# A nanobody against a halobacterial output domain

The starting design was a nanobody (VHH) that sat against a strand and the neighboring helices of its target, a halobacterial output domain-containing protein. All structures and binding effects described here are computed, and it would take experiments to confirm them.

Target sequence: MSPSSPTSSANARSYAVIEAVATEMDVHPTELPEKLYDVVDPGSLDSLFANKTPTDGTVTFTYCDYTVTVTANGDVSLE

Starting nanobody: QVQLVESGGGLVQAGGSLRLSCAVSGRVSSDFSFGWFRQAPGKEREFVAGIAGRFEVTYVADSAKGRFTISRDNAKNSVYLQMDSLKPEDTALYYCAASTGSGNKLYTEPSDYDYWGQGTQVTVSS

The two are predicted to dock like this:
Amino acid sequence: MSPSSPTSSANARSYAVIEAVATEMDVHPTELPEKLYDVVDPGSLDSLFANKTPTDGTVTFTYCDYTVTVTANGDVSLE
Amino acid sequence: QVQLVESGGGLVQAGGSLRLSCAVSGRVSSDFSFGWFRQAPGKEREFVAGIAGRFEVTYVADSAKGRFTISRDNAKNSVYLQMDSLKPEDTALYYCAASTGSGNKLYTEPSDYDYWGQGTQVTVSS
Repeated sequence: MSPSSPTSSANARSYAVIEAVATEMDVHPTELPEKLYDVVDPGSLDSLFANKTPTDGTVTFTYCDYTVTVTANGDVSLE
Repeated sequence: QVQLVESGGGLVQAGGSLRLSCAVSGRVSSDFSFGWFRQAPGKEREFVAGIAGRFEVTYVADSAKGRFTISRDNAKNSVYLQMDSLKPEDTALYYCAASTGSGNKLYTEPSDYDYWGQGTQVTVSS
């Protein structure tokens, strides 16, 4: 079985988004100008890709002035 | 009291495009979420794409990824599904649905949706 980590067990997609945006802006995550949970529920973001969800596809939204796309394998793209 | 009326379905050749429209009327809020579902004969209704709440977070099923785009126009009280690169497997009755639940949640199950249209048929020939 794969070893679990805090980021892979709960809200892993949300953490990946926050880290990607903070890295791109070159700031600490606590300094981001918007809270992710105001835009999208972290639980929903993780549950969409869990198991046999019919949305094993993509999620797209605007966060901190980036267009964020999250895919089922956990990849995060910023534009 | 929300009413949804789908339109734009029809017969199209594989590789073609269609744009489905969902006219939304009644007591509509910008915080509502909308989804497109489809049902092929002998199959269960399946989620295709959703657009959530006032931030309009979009999410699409793997089967529609890269080919279908959901959008909404609050001024026209309409929701759209742009379908490109259509395949015979996309043949189904397409339903528009609305949810009055929390606008930041990404709903994918039919039971999450409170209001439904009667559907518009999409038939893709090879």

Numbering is sequential along each chain, with no antibody scheme, and residues belong to the nanobody unless marked as the target's.

CDR2 and the adjoining framework ran along the target strand, with backbone hydrogen bonds from T58 to target T60 and from V60 to target T58. F55, V57 and Y59 covered a largely hydrophobic surface that included target V39, L48, V59 and F61. From CDR3, N104 bonded to the backbone of target Y37 and D41, K105 formed a salt bridge with target D41, and L106 lay among target V40, S44, L48 and V59.

## The paired strand and the CDR3 contacts

In round 1, T58L/K105R was computed to be favorable and became the working design. L58 kept the backbone bond to target T60, while R105 stayed against target D41 without the lysine's salt bridge. Elsewhere, V57 gained contact with target V40 and L106 lost contact with target L48. These changes do not clearly explain the gain, though they suggest the salt bridge was dispensable.

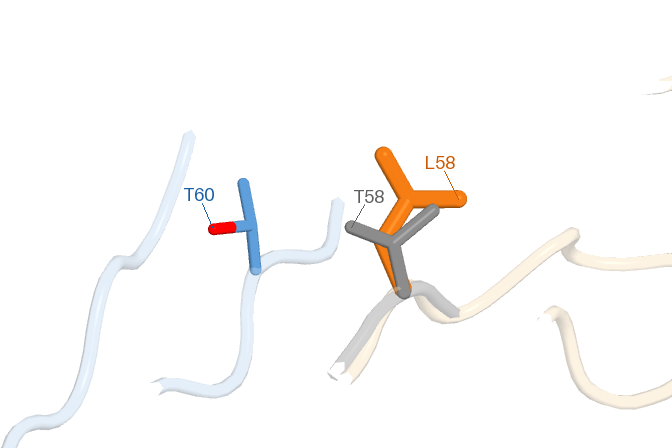
T58L beside target T60, with the old side chain in gray, the new one in orange and the target in blue. Here and below, any dashes link polar atoms that lie close in one sampled model; only those that persist from model to model count as bonds in the text.

Round 2 tried R105F/L106F, which was computed to be strongly unfavorable. The nanobody could no longer be placed reliably on the target. Beforehand, R105 had rested against target D41, and L106 among target V40, S44, L45 and V59. A rigid ring may not fit the leucine's site, although either mutation could have been responsible.

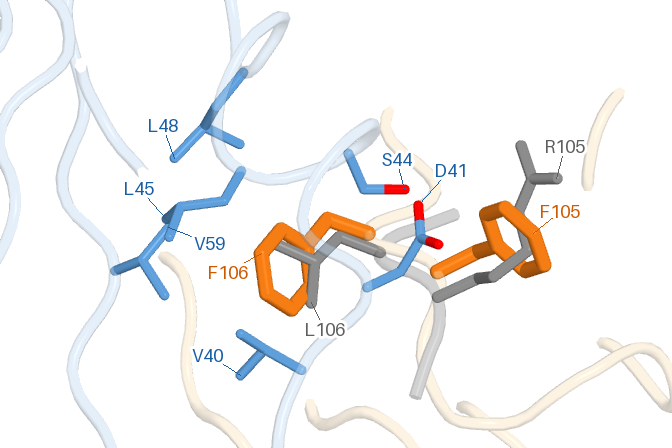
R105F/L106F with target V40, D41, S44, L45, L48 and V59.

## Around target L48 and target Y37 to D41

Y59F/T108I, in round 3, was computed to be favorable, and both mutations were carried forward. F59 touched target V59 just as the tyrosine had. T108 had only grazed target L48, whereas I108 settled against it, and N104 added contact with target V39 and a bond to the backbone of target D38. Both mutations removed a hydroxyl near a hydrophobic patch, which plausibly made that surface easier to bury.

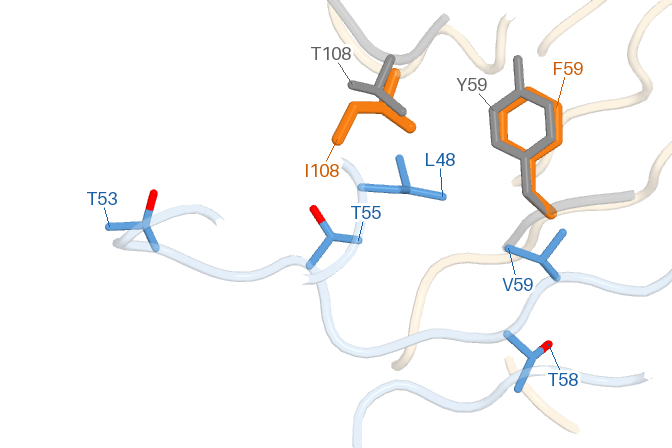
Y59F/T108I with target L48, T55 and V59.

For round 4, E56G/N104S, the computed effect was unfavorable. Position 56 hardly met target T60 with either residue. S104 kept contact with target V40 and D41 and bonded to the latter's backbone, but lost the asparagine's bonds to target Y37 and D38 and its contact with target V39. Serine was probably too short to span this stretch, and glycine may also have loosened CDR2.

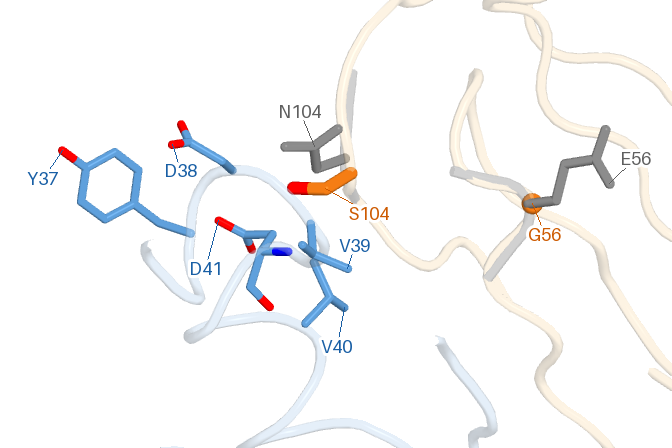
E56G/N104S with target Y37 through D41.

Round 5 introduced L58F/I108L and was computed to be highly unfavorable. F58 retained the backbone bond to target T60, and L108 still met target L48. The visible losses were at N104, which gave up its bond to target D38 and its contact with target V39. The contacts do not account well for so large a penalty.

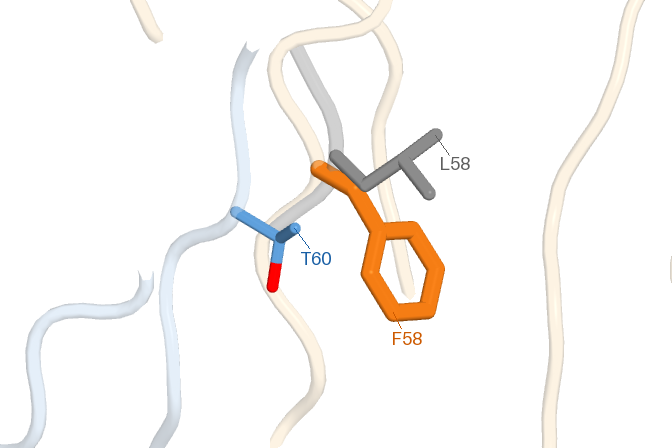
L58F beside target T60.

## The CDR2 side chains

F55R/Y107E followed in round 6, was computed to be favorable, and joined the working design. F55 had lain against target D38 and V39. R55 kept the valine contact and added a salt bridge to target E34 and a hydrogen bond to the backbone of target T62. In CDR3, N104 traded its bond to target D38 for one to target D41, and L106 shifted its packing from target S44 toward L45.

A long, positive side chain suits this acidic edge, making R55 the likelier contributor. Position 107 had no consistent target contact before or after, but the mutations were never tested separately.

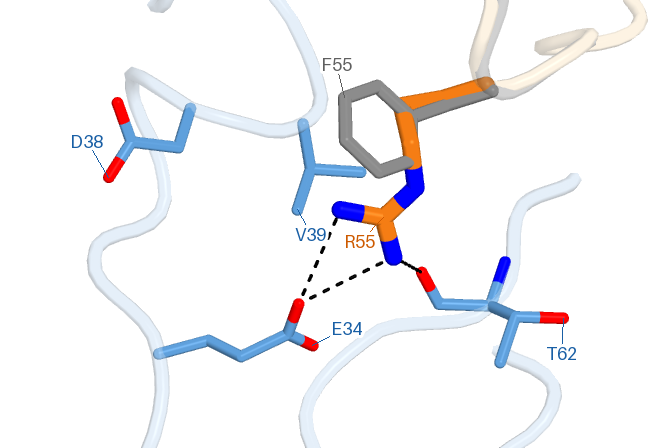
F55R with target E34, D38, V39 and T62.

In round 7, F59S/I108L was computed to be strongly unfavorable, leaving no trustworthy model of the complex. In the working design, F59 covered target L48 and V59, while I108 touched target L48 and T55. Serine would remove much of that hydrophobic cover. However, I108L had also been part of the large loss in round 5, so it may have contributed.

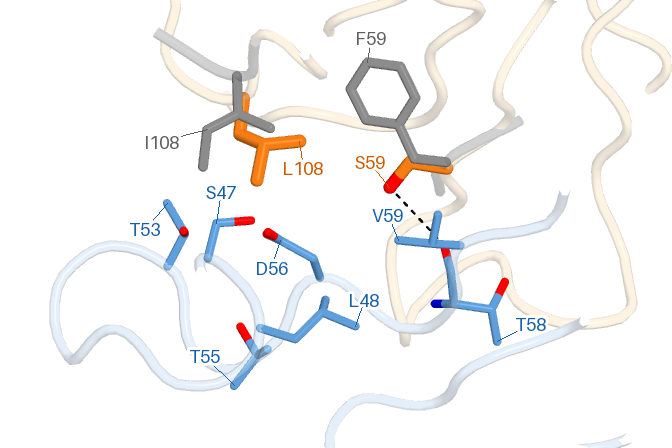
F59S/I108L with target L48, T55, V59 and their neighbors.

The round 8 pair, L58I/F59H, was computed to be unfavorable. I58 preserved the backbone bond to target T60, and H59 still reached target L48 and V59. N104 lost a bond to target D41, while L106 regained contact with target S44. The more polar histidine may be a poorer partner for aliphatic side chains, though an effect of isoleucine cannot be excluded.

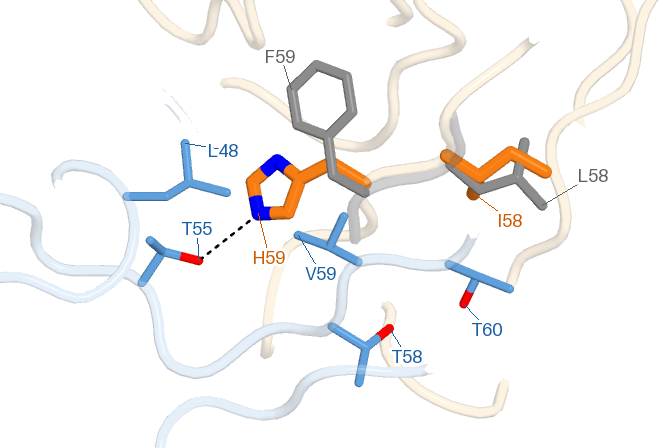
L58I/F59H with target L48, V59 and T60.

Round 9 brought V57F/I108Q, with a markedly unfavorable computed result. F57 kept target V40 and F61 but exchanged target V39 for V59. Q108 remained against target L48 and bonded to the backbone of target T55. Meanwhile, R55 lost its bond to target T62, and N104 lost bonds to target Y37 and D41. The bulkier ring may have displaced its neighbors, and glutamine placed a polar group beside a hydrophobic one.

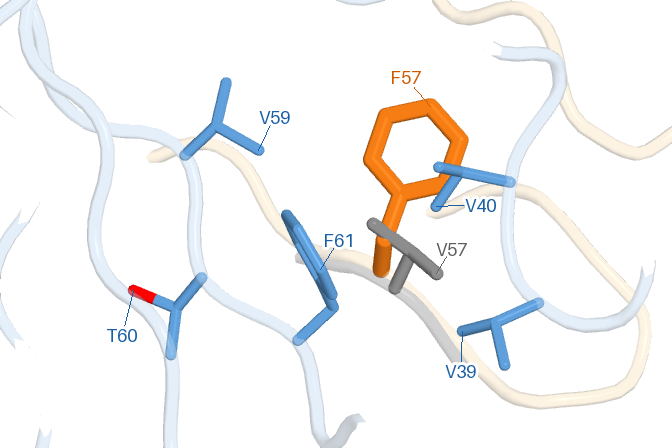
V57F with target V39, V40, V59, T60 and F61.

R55L/L58F, in round 10, was computed to be strongly unfavorable. L55 still touched target V39 but could make neither the salt bridge to target E34 nor the bond to target T62. F58 kept the strand pairing, and N104 lost a bond to target D41. Losing the arginine's polar contacts is a reasonable explanation, although L58F had now appeared in two large losses.

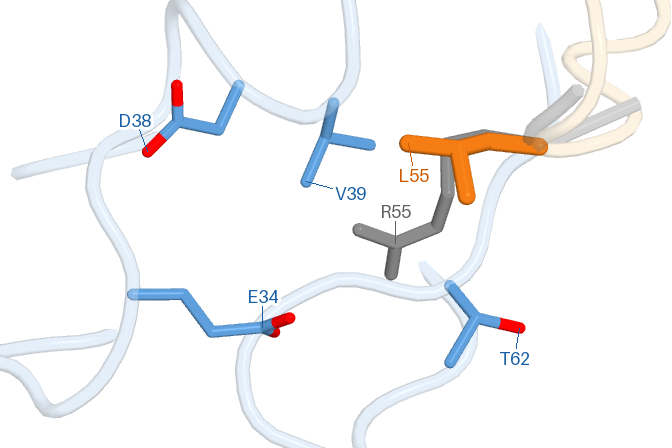
R55L with target E34, D38, V39 and T62.

## CDR3 against the target helices

Round 11 tested L106N/E109D, which was computed to be highly unfavorable. No dependable binding arrangement emerged. L106 had been nestled among target V40, L45, L48 and V59, with its backbone bonded to target S44, whereas E109 had no persistent contact. The likelier cause was therefore the polar amide introduced at a hydrophobic site.

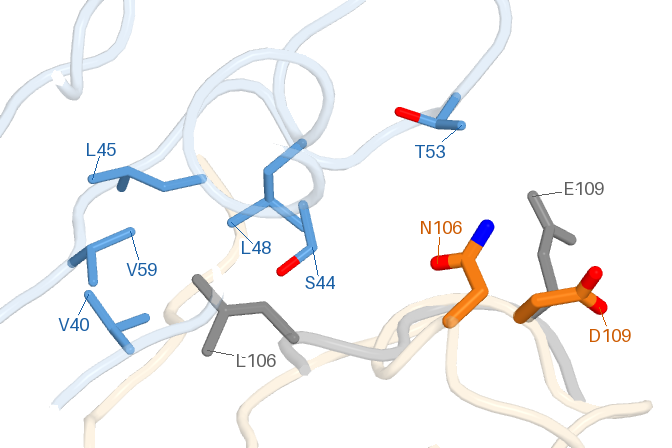
L106N/E109D laid onto the earlier design's pose, with target V40, S44, L45, L48 and V59.

With N104L/I108Y in round 12, the computed outcome was unfavorable. L104 retained contact with target V39 and the main-chain pairing with target D41, but its side chain could not replace the amide's bonds to target Y37 and D41. Y108 kept target L48 and reached target T53 and P54 in place of T55. That new surface apparently did not offset the missing bonds and the packing lost at V57, F59 and L106.

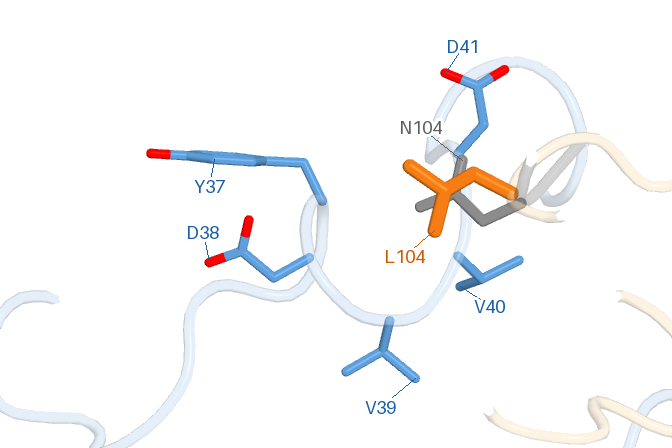
N104L with target Y37 through D41.

In round 13, N104Q/L106K was computed to be strongly unfavorable. Q104 merely brushed target D41, and K106 left the leucine's hydrophobic site to skim target S44 and S47. Burying a charge is costly, which could explain the lysine's withdrawal. New contacts from L58 to target T60 and from the R105 backbone to target S44 did not compensate.

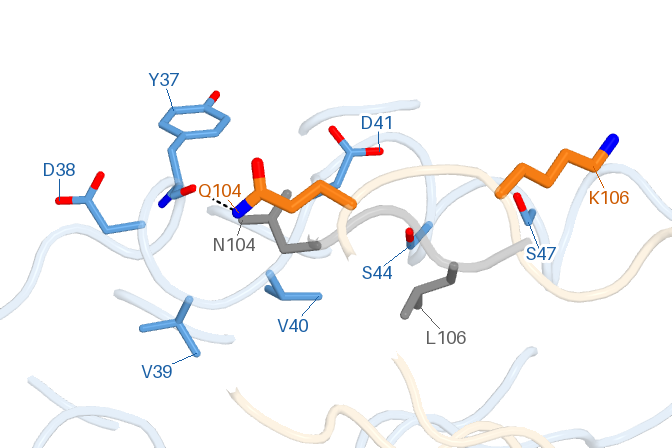
N104Q/L106K with target Y37 through D41, S44 and S47.

## Where CDR2 and CDR3 meet at target V39

L58G/N104Q, the round 14 pair, was computed to be unfavorable by a wide margin. G58 still bonded to target T60. Q104 bonded to the backbone of target D38 and V39 instead of Y37 and D41, and R55 lost its bond to target T62. The extra methylene seems to have put the amide out of register, while glycine may have made the paired strand too flexible.

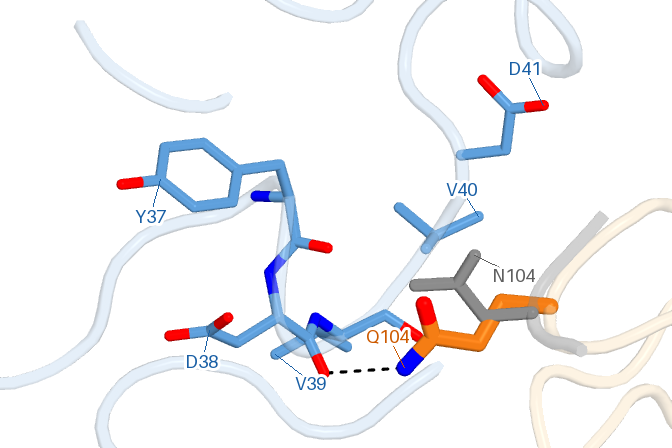
N104Q with target Y37 through D41.

Round 15 combined R55T/I108F and was computed to be very unfavorable. T55 touched target V39 and bonded to its backbone, but the links to target E34 and T62 were gone. F108 stayed on target L48 and exchanged target T55 for T53. As in round 10, a shorter, neutral residue at 55 accompanied a large loss, though the ring at 108 may have shared the blame.

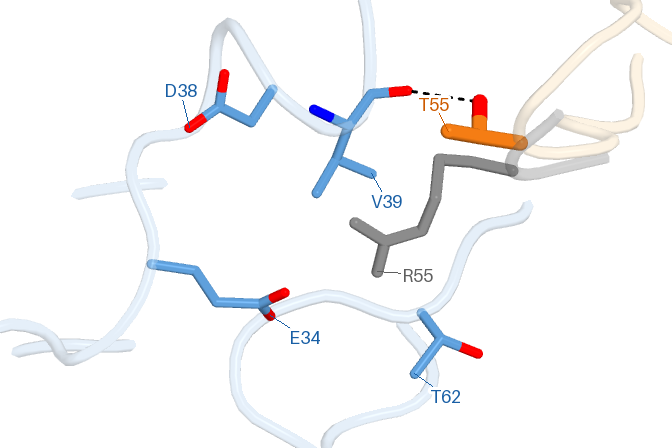
R55T with target E34, D38, V39 and T62.

For F59H/N104I in round 16, the computed effect was strongly unfavorable, and the nanobody's placement became uncertain. Isoleucine could not supply the asparagine's side-chain bonds to target Y37 and D41, and histidine added polarity where F59 had covered target L48 and V59. Both explanations agree with earlier rounds, but neither was isolated.

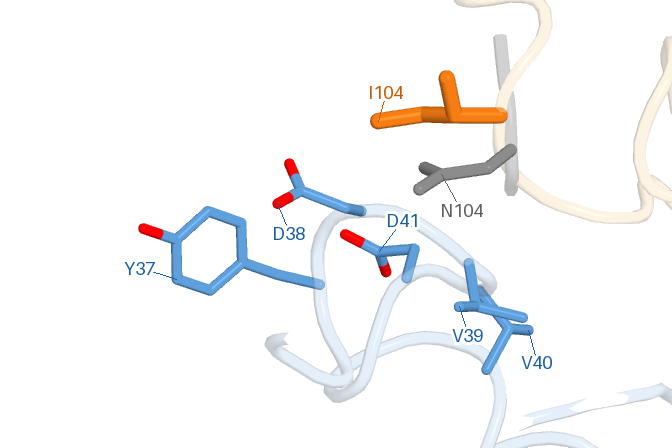
N104I laid onto the earlier design's pose, with target Y37 through D41.

## The whole interface

The best design overall was the working design from round 6, carrying F55R/T58L/Y59F/K105R/Y107E/T108I. It was computed to be far more favorable than the start, and its interface was predicted with confidence.

Final nanobody: QVQLVESGGGLVQAGGSLRLSCAVSGRVSSDFSFGWFRQAPGKEREFVAGIAGRREVLFVADSAKGRFTISRDNAKNSVYLQMDSLKPEDTALYYCAASTGSGNRLEIEPSDYDYWGQGTQVTVSS

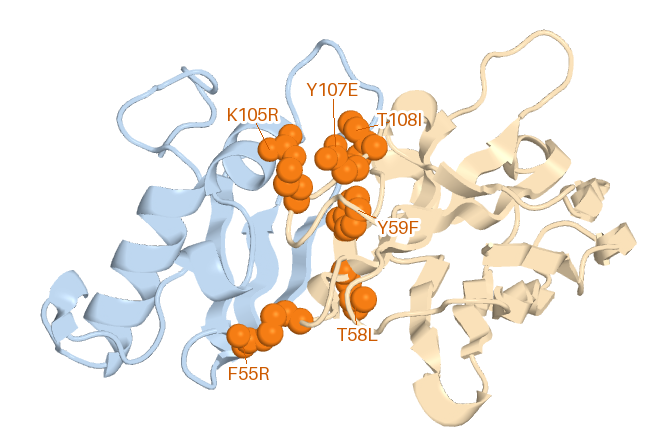
The final complex, with the target in pale blue, the nanobody in pale orange and the side chains that differ from the start as orange spheres.

The predictions favor a binder that pairs its backbone at positions 58 and 60 with the target strand and covers the adjacent hydrophobic surface with well-fitted side chains: a compact V57, an aromatic F59, and aliphatic L106 and I108. Around that core, they favor asparagine at 104 to bond with the backbone of target Y37 and D41, and a long, positive residue at 55 to reach target E34. A salt bridge from position 105 appears optional.

They disfavor polar residues at 59 and 106, shorter neutral residues at 55, and every replacement tried for N104. Added rings at 57, 58, 106 or 108, glycine at 58, and even leucine at 108 also appeared only in unfavorable designs. Because all mutations came in pairs, these preferences for single positions remain inferences.